Student: This site on a Bacillaceae thioredoxin domain-containing protein sets greasy loop side chains among acidic and basic ones. How does a minibinder cover the former while satisfying the latter?

Target: MVPIQSLDEFYSLISDNDVAVLLVKTNGCSVCDAVEQQLEDGAVEDPEVPAVRIKLEDVPEFSGEYLVFSAPTVLLFIEGKEYWRGSRFVRFDEMNQMISSYKAE

Starting binder: SVEELLRFINENPELKEYFDLLKEYQRRRVADDEEIRERQLNPLIEEMADAYEESPEAFVRLFRRIAKYVEAR

Folding the sequences together gives this model.
Amino acid sequence: MVPIQSLDEFYSLISDNDVAVLLVKTNGCSVCDAVEQQLEDGAVEDPEVPAVRIKLEDVPEFSGEYLVFSAPTVLLFIEGKEYWRGSRFVRFDEMNQMISSYKAE
Amino acid sequence: SVEELLRFINENPELKEYFDLLKEYQRRRVADDEEIRERQLNPLIEEMADAYEESPEAFVRLFRRIAKYVEAR
């Protein structure tokens, strides 16, 4: 997955893409690694939607900027705003439904 | 549980003020649609409740840190 290493990089991503998926993870988190593998294996069904990751060790202010209290957390951004989030047991079917609904409009 | 978290927050005036601040901040960060704003609050609170259940002390430190970050913005 593409690593994001600063808030400015993240702001550029969501400015340049109408739909984007973000994984928030930490080092030494096996559940995070499993979710990352699911994303690499095509958990985002639409191939035009970028999936990127942030490690909180690299961008610690992200937790305050977007209110992230645990890892892993998966966030869906549409037109630069958060539309959906999932943590612990990430429901990718819900996320993909949100994306499909947006693109059908 | 979400009920245990909310009771804990409401019993502490400082945490309650921070919680109100975070809810208002969250509304600004989600889509401009009241239904989505209301719907997206639940998974945030559930995420907080999971963190609280794992370690109340670590949660309080994280909660205060995030609230102070938001306050400074």
């Amino acid at each position: 997955m593409v690593p994001i290493q600063s808030l400015d990089e993240f702001y550029s991503l969501i400015s340049d893409n109408d739909v984007a998926v973000l994984l928030v993870k930490t080092n030494g988190c096996s559940v995070c690694d499993a979710v990352e593998q699911q994303l690499e294996d095509g958990a985002v069904e639409d191939p035009e939607v970028p999936a990127v990751r942030i490690k909180l060790e690299d961008v610690p202010e992200f937790s305050g900027e977007y209110l992230v209290f645990s890892a892993p957390t998966v966030l869906l951004f549409i037109e630069g705003k958060e539309y959906w989030r999932g943590s612990r047991f990430v429901r990718f079917d819900e996320m993909n439904q949100m994306i499909s609904s947006y693109k059908a409009e | 549980s979400v009920e245990e978290l909310l009771r804990f927050i409401n019993e502490n005036p400082e945490l309650k003020e921070y919680f109100d601040l975070l809810k208002e901040y969250q509304r600004r960060r989600v889509a401009d649609d009241e239904e989505i704003r209301e719907r997206q609050l639940n998974p945030l609170i559930e995420e907080m409740a999971d963190a609280y259940e794992e370690s109340p002390e670590a949660f309080v430190r994280l909660f205060r840190r995030i609230a102070k970050y938001v306050e400074a913005r």

Tutor: Every structure and binding effect here is computed, not measured. Initially, binder helices surround the target's L67 and F69, with salt bridges to its E65, R85 and R88. Each design edits the baseline, the best binder so far.

Student: What do L44F and F59L do?

Tutor: Predicted affinity is much lower. The ring at 44 keeps the target's F69 but trades L67 for R85, the smaller leucine at 59 loses F69, and the binder shifts. The hydrophobic fit probably suffers.

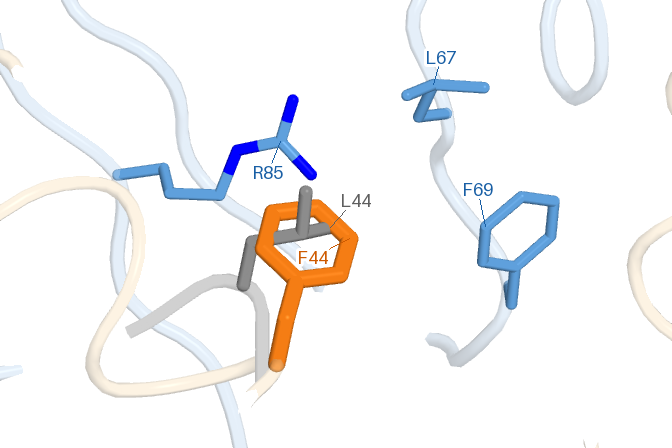
L44F beside target L67, F69 and R85, with the old side chain gray, the new orange and target residues blue. The close-ups each come from a single predicted structure, whose polar contacts are dashed; the text goes by what most predictions agree on, which may be fewer bonds.

Student: And R29W, E47Q, F63M and Y69R?

Tutor: They are predicted to diminish binding sharply. Tryptophan gives up a salt bridge to the target's E65, and glutamine one to R85. Methionine only grazes target F69. The new arginine pairs with E65, apparently without compensating.

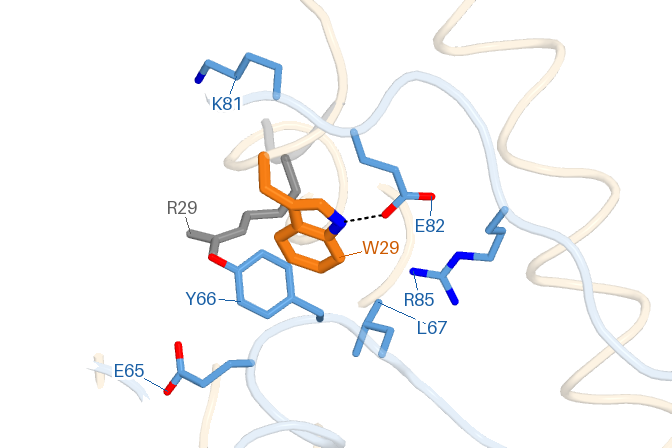
R29W near target E65, Y66, L67 and E82.

Student: What about E47S, M48I, L62W and R73N?

Tutor: Predicted affinity falls steeply. Tryptophan touches more of the target's loop and isoleucine retains F69, but serine is too short for glutamate's bonds to that loop and R85. Asparagine also drops a salt bridge to target E65.

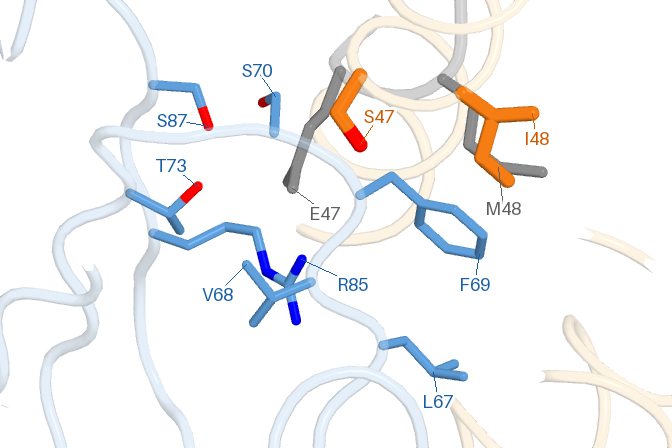
E47S and M48I near target F69, S70 and R85.

Student: How do L22I and A31P fare?

Tutor: They are predicted to boost binding, and become the baseline. Isoleucine settles against the target's L67, which leucine only brushed. Proline cannot donate alanine's backbone hydrogen bond to target E82, but rests against K81 as well as Y83. Closer nonpolar contact may outweigh that loss.

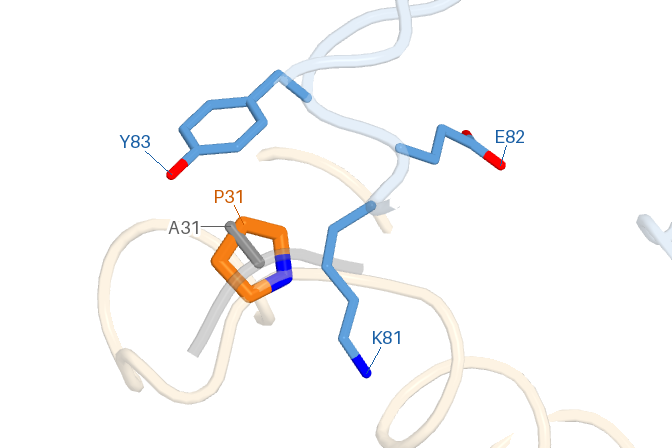
A31P beside target K81, E82 and Y83.

Student: Suppose we make E47W and F59M?

Tutor: Predicted affinity is far lower. No reliable placement emerges, so the new contacts are unknown. A bulky indole plausibly cannot replace a carboxylate bonded to the target's loop backbone, though F59M also removes a ring beside target F69.

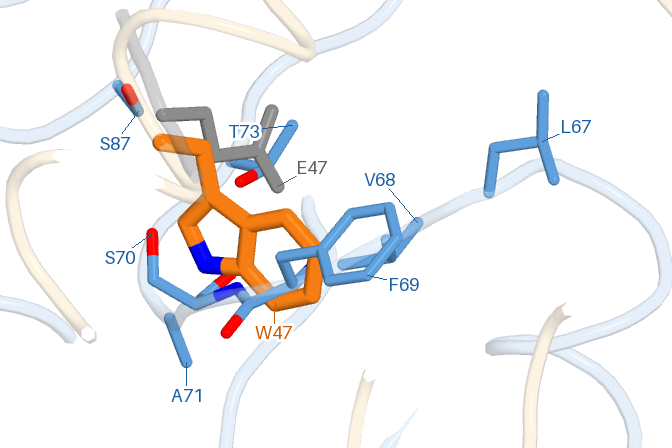
E47W, laid onto the earlier design's pose, near target F69, S70 and T73.

Student: What follows from R28P and R73A?

Tutor: A large drop in predicted affinity. Proline keeps the backbone bond to the target's K81 but may strain the second helix, and neighboring binder R29 loses target Y66. Alanine forfeits the salt bridge to target E65.

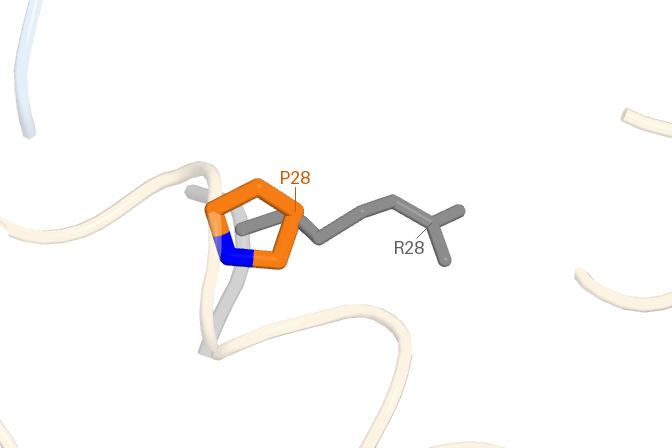
R28P, with no target residue close enough to draw.

Student: And E47Q with M48N?

Tutor: This pair is predicted to diminish binding greatly. Glutamine still hydrogen-bonds to the target's S70, T73 and R85, but lacks the charge for a salt bridge and leaves F69. Asparagine puts a polar amide against that ring. Hydrogen bonds alone seem insufficient here.

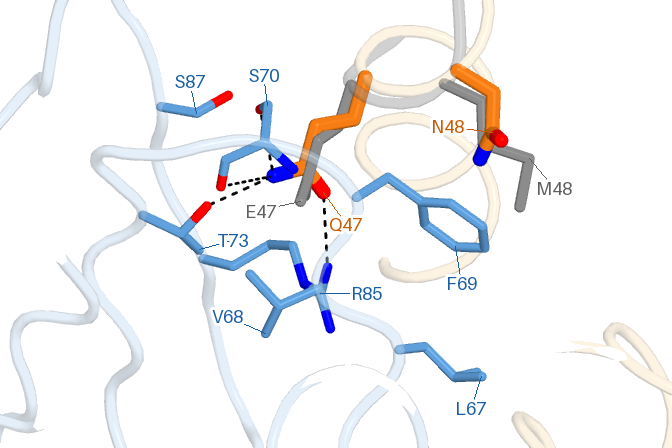
E47Q and M48N near target F69, S70, T73 and R85.

Student: What happens with R28Q, M48L, F63K and Y69R?

Tutor: Predicted affinity is much lower. The backbone bond from 28 survives, but positions 48 and 63 both release the target's F69. Where tyrosine lay along target E61, G64 and E65, arginine merely skims G64.

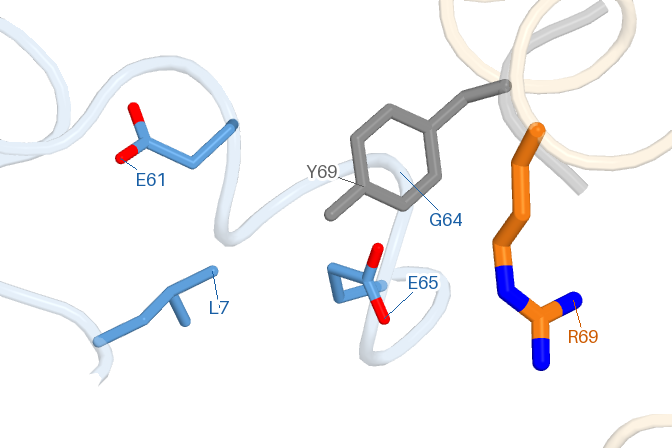
Y69R near target E61, G64 and E65.

Student: How about L44A and E47P?

Tutor: They are predicted to weaken binding severely, and the binder's position becomes uncertain. Alanine removes bulk that met the target's L67 and F69. Proline removes the carboxylate and probably disturbs the third helix.

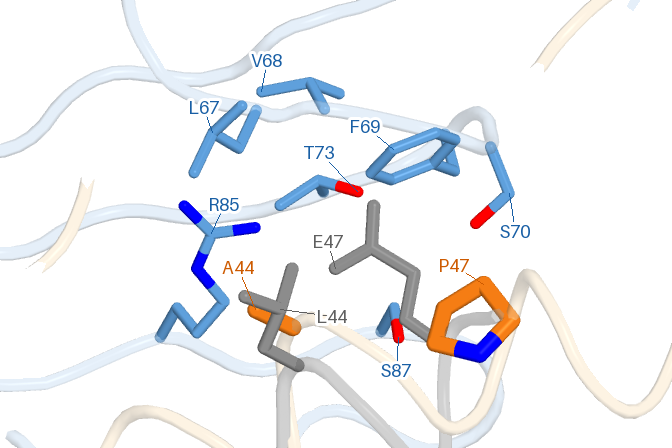
E47P and L44A near target L67, F69 and R85.

Student: What of Y25H, R28E, A51V and L62Q?

Tutor: Predicted affinity is higher, making this the baseline. Valine, in the third helix, reaches the target's F69, which alanine hardly met, and glutamine stays against it. Positions 25 and 28 keep their backbone-mediated bonds to target E65 and K81. Valine's contact may help, but no edit is isolated.

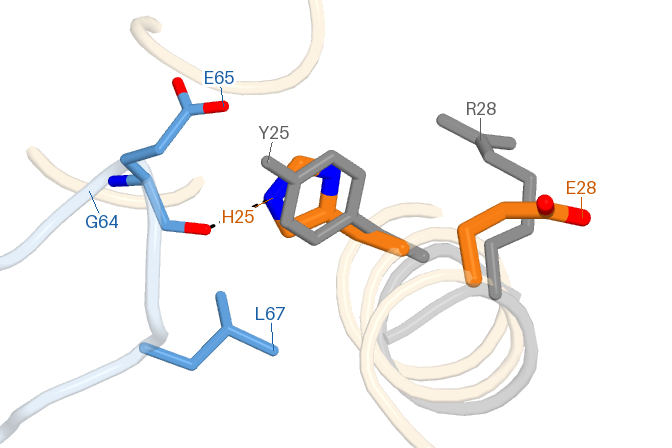
Y25H and R28E, with target G64, E65 and L67.

Student: And Q26L, N42Q, P43A and V60L?

Tutor: These are predicted to boost binding and are carried forward. Leucine at 26 offers the target's L67 a greasier partner. Alanine keeps the contact with target R85 and may steady the third helix. Positions 42 and 60 have no lasting target contact, while binder F59 regains target F69.

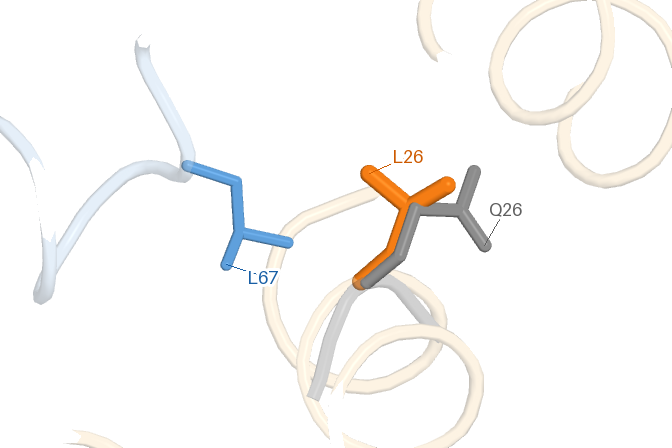
Q26L beside target L67.

Student: What do L26I, V30F, Y69F and R73K give?

Tutor: Far lower predicted affinity, despite mostly conservative chemistry. Isoleucine nearly loses the target's L67. Without its hydroxyl, residue 69 cannot hydrogen-bond to target E65, and it also leaves E61. Lysine keeps the salt bridge and F30 still touches target E82, so the other losses look likelier causes.

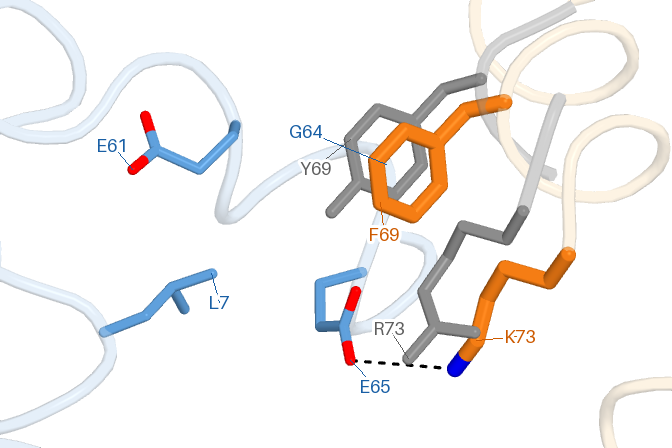
Y69F and R73K near target E61, G64 and E65.

Student: And P31L with L44R?

Tutor: Predicted affinity is lower. Leucine restores the backbone bond to the target's E82, and arginine forms a salt bridge there. However, arginine also approaches the like-charged target R85, while binder E47 and V51 lose target F69. The new bonds may cost more than they return.

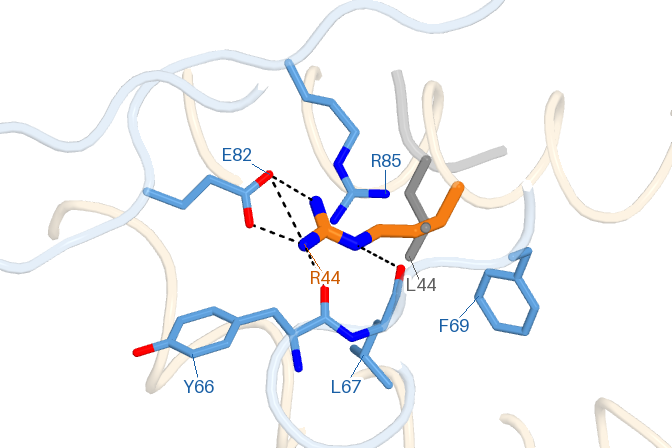
L44R among target L67, F69, E82 and R85.

Student: What comes of H25T, E47H, D50H and F63H?

Tutor: They are predicted to diminish binding substantially. The histidines at 47 and 50 still touch the target but lose the salt bridges to its R85 and R88. Threonine drops the bond to target E65's backbone, and residue 63 scarcely reaches target F69.

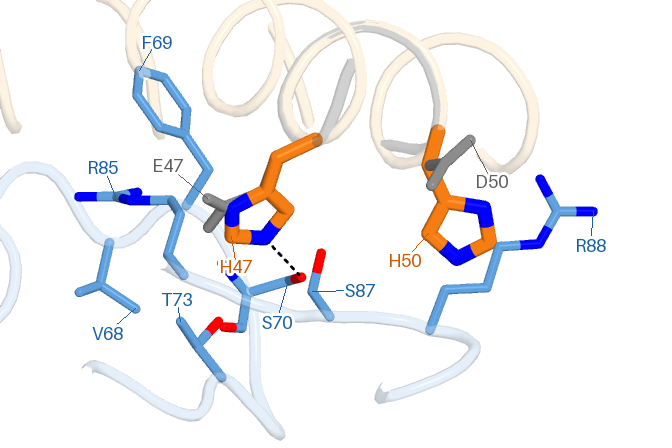
E47H and D50H near target F69, S70, R85 and R88.

Student: How do Q40K and R73W compare?

Tutor: Predicted affinity drops a long way. Lysine pairs with the target's E82 but abandons Y83 and W84 and sits near R85, which presumably repels it. Tryptophan touches target E65 without arginine's charge pairing.

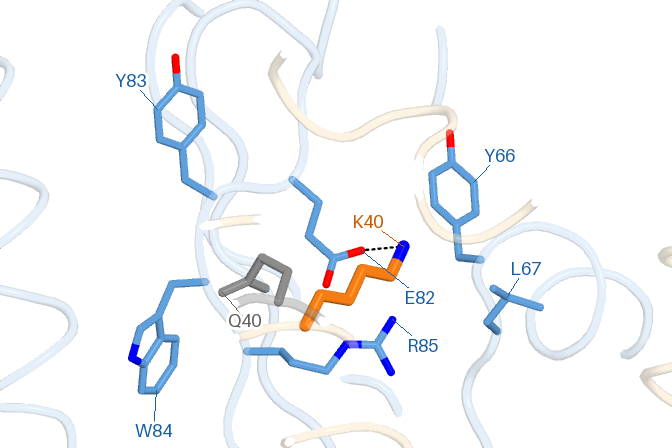
Q40K near target E82, Y83, W84 and R85.

Student: What about E47P, M48K, F63Y and Y69G?

Tutor: Binding is predicted to be much weaker. All these positions lose stable contact, including those beside the target's F69, and the binder moves. Proline and glycine may also destabilize their helices.

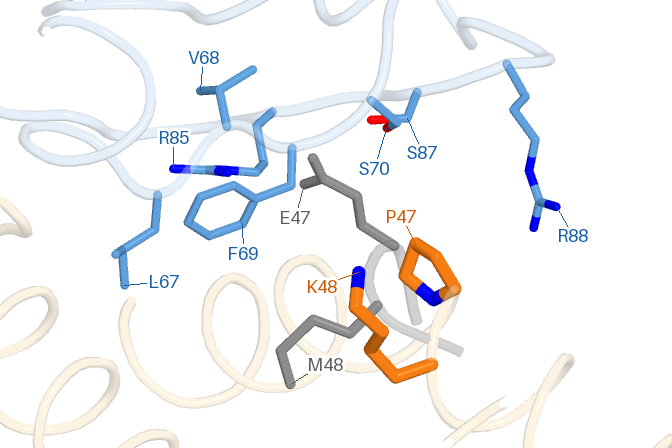
E47P and M48K near target F69, S70 and R85.

Student: And F8A with H25Y?

Tutor: Predicted affinity is essentially unchanged, so the baseline stays. Position 8 lies off the interface. Tyrosine, like histidine, bonds to the backbone of the target's E65 and touches L67, suggesting either ring serves.

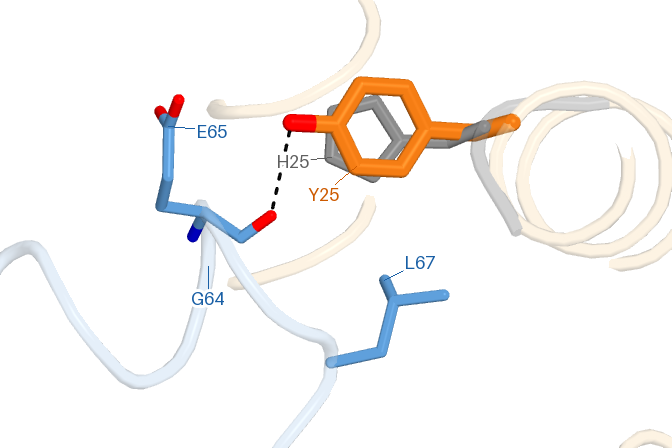
H25Y beside target G64, E65 and L67.

Student: What results from R29Q, P31A, Q40E and L44K?

Tutor: Predicted affinity is far lower. Glutamine loses the salt bridge to the target's E65. Glutamate approaches the acidic target E82, while lysine pairs with E82 but nears R85 and leaves F69. Alanine's restored backbone bond apparently cannot offset this.

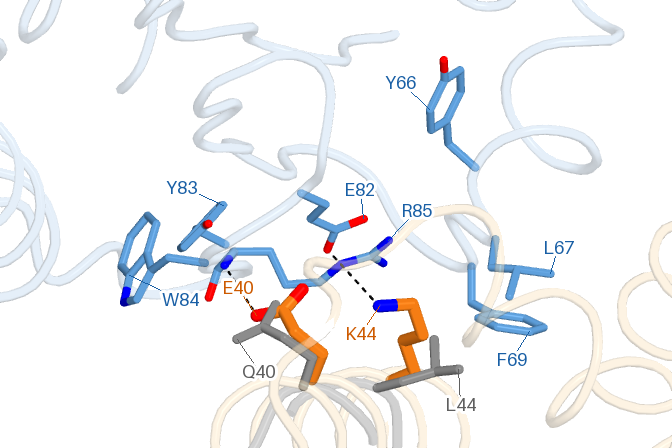
Q40E and L44K near target L67, F69, E82 and R85.

Student: And P31D with R65E?

Tutor: Predicted affinity holds about level, and the baseline stands. Aspartate keeps the target's Y83 and trades contact with K81 for the backbone bond to E82. Binder position 65 loses its hydrogen bond to target S63. These changes may be minor, or may cancel.

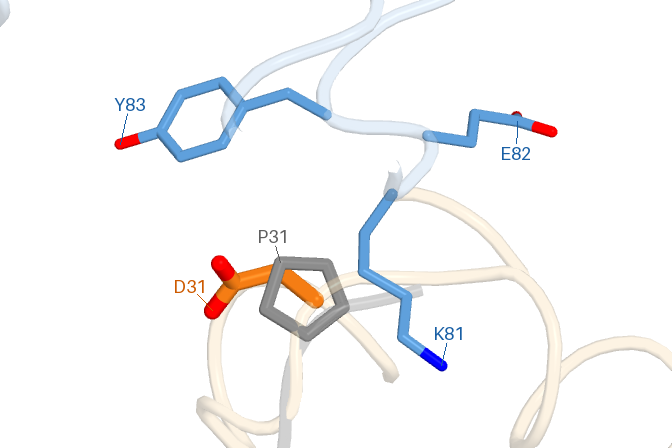
P31D beside target K81, E82 and Y83.

Student: Which design is best overall?

Tutor: The one combining L22I, Y25H, Q26L, R28E, A31P, N42Q, P43A, A51V, V60L and L62Q. Its predicted affinity is far higher than the starting binder's, and its modelled interface is confident.

Final binder: SVEELLRFINENPELKEYFDLIKEHLRERVPDDEEIRERQLQALIEEMADVYEESPEAFLRQFRRIAKYVEAR

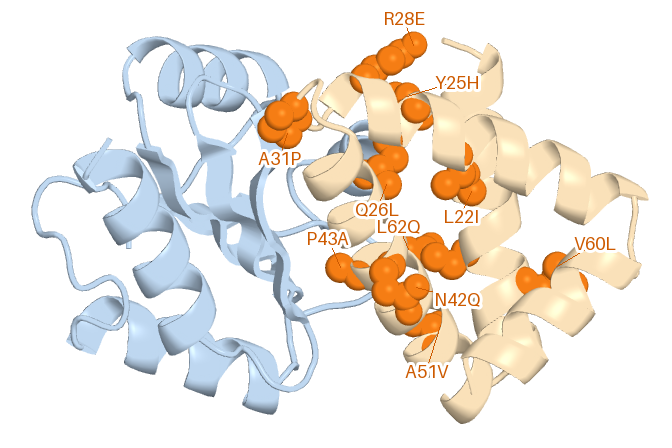
The final complex, with the target pale blue, the binder pale orange and side chains changed from the start as orange spheres.

Student: So what does this target want?

Tutor: The predictions favor a largely hydrophobic cradle: binder I22, L26 and L44 against target L67, and binder L44, M48, V51, F59, F63 and I66 around target F69.

At its rim, they favor glutamate at 47 for the target's loop backbone and R85, and aspartate at 50 for R88. Target E65 is best met by arginines at 29 and 73 and tyrosine at 69. Neutral glutamine suits position 40, near the oppositely charged target E82 and R85. Position 25 accepts histidine or tyrosine, and 31 seems fairly tolerant.

They disfavor replacing binder E47, putting charges at 40 or 44, uncovering target F69, and introducing proline at 28 or 47. Because the edits come in groups, each preference for a single position remains an inference.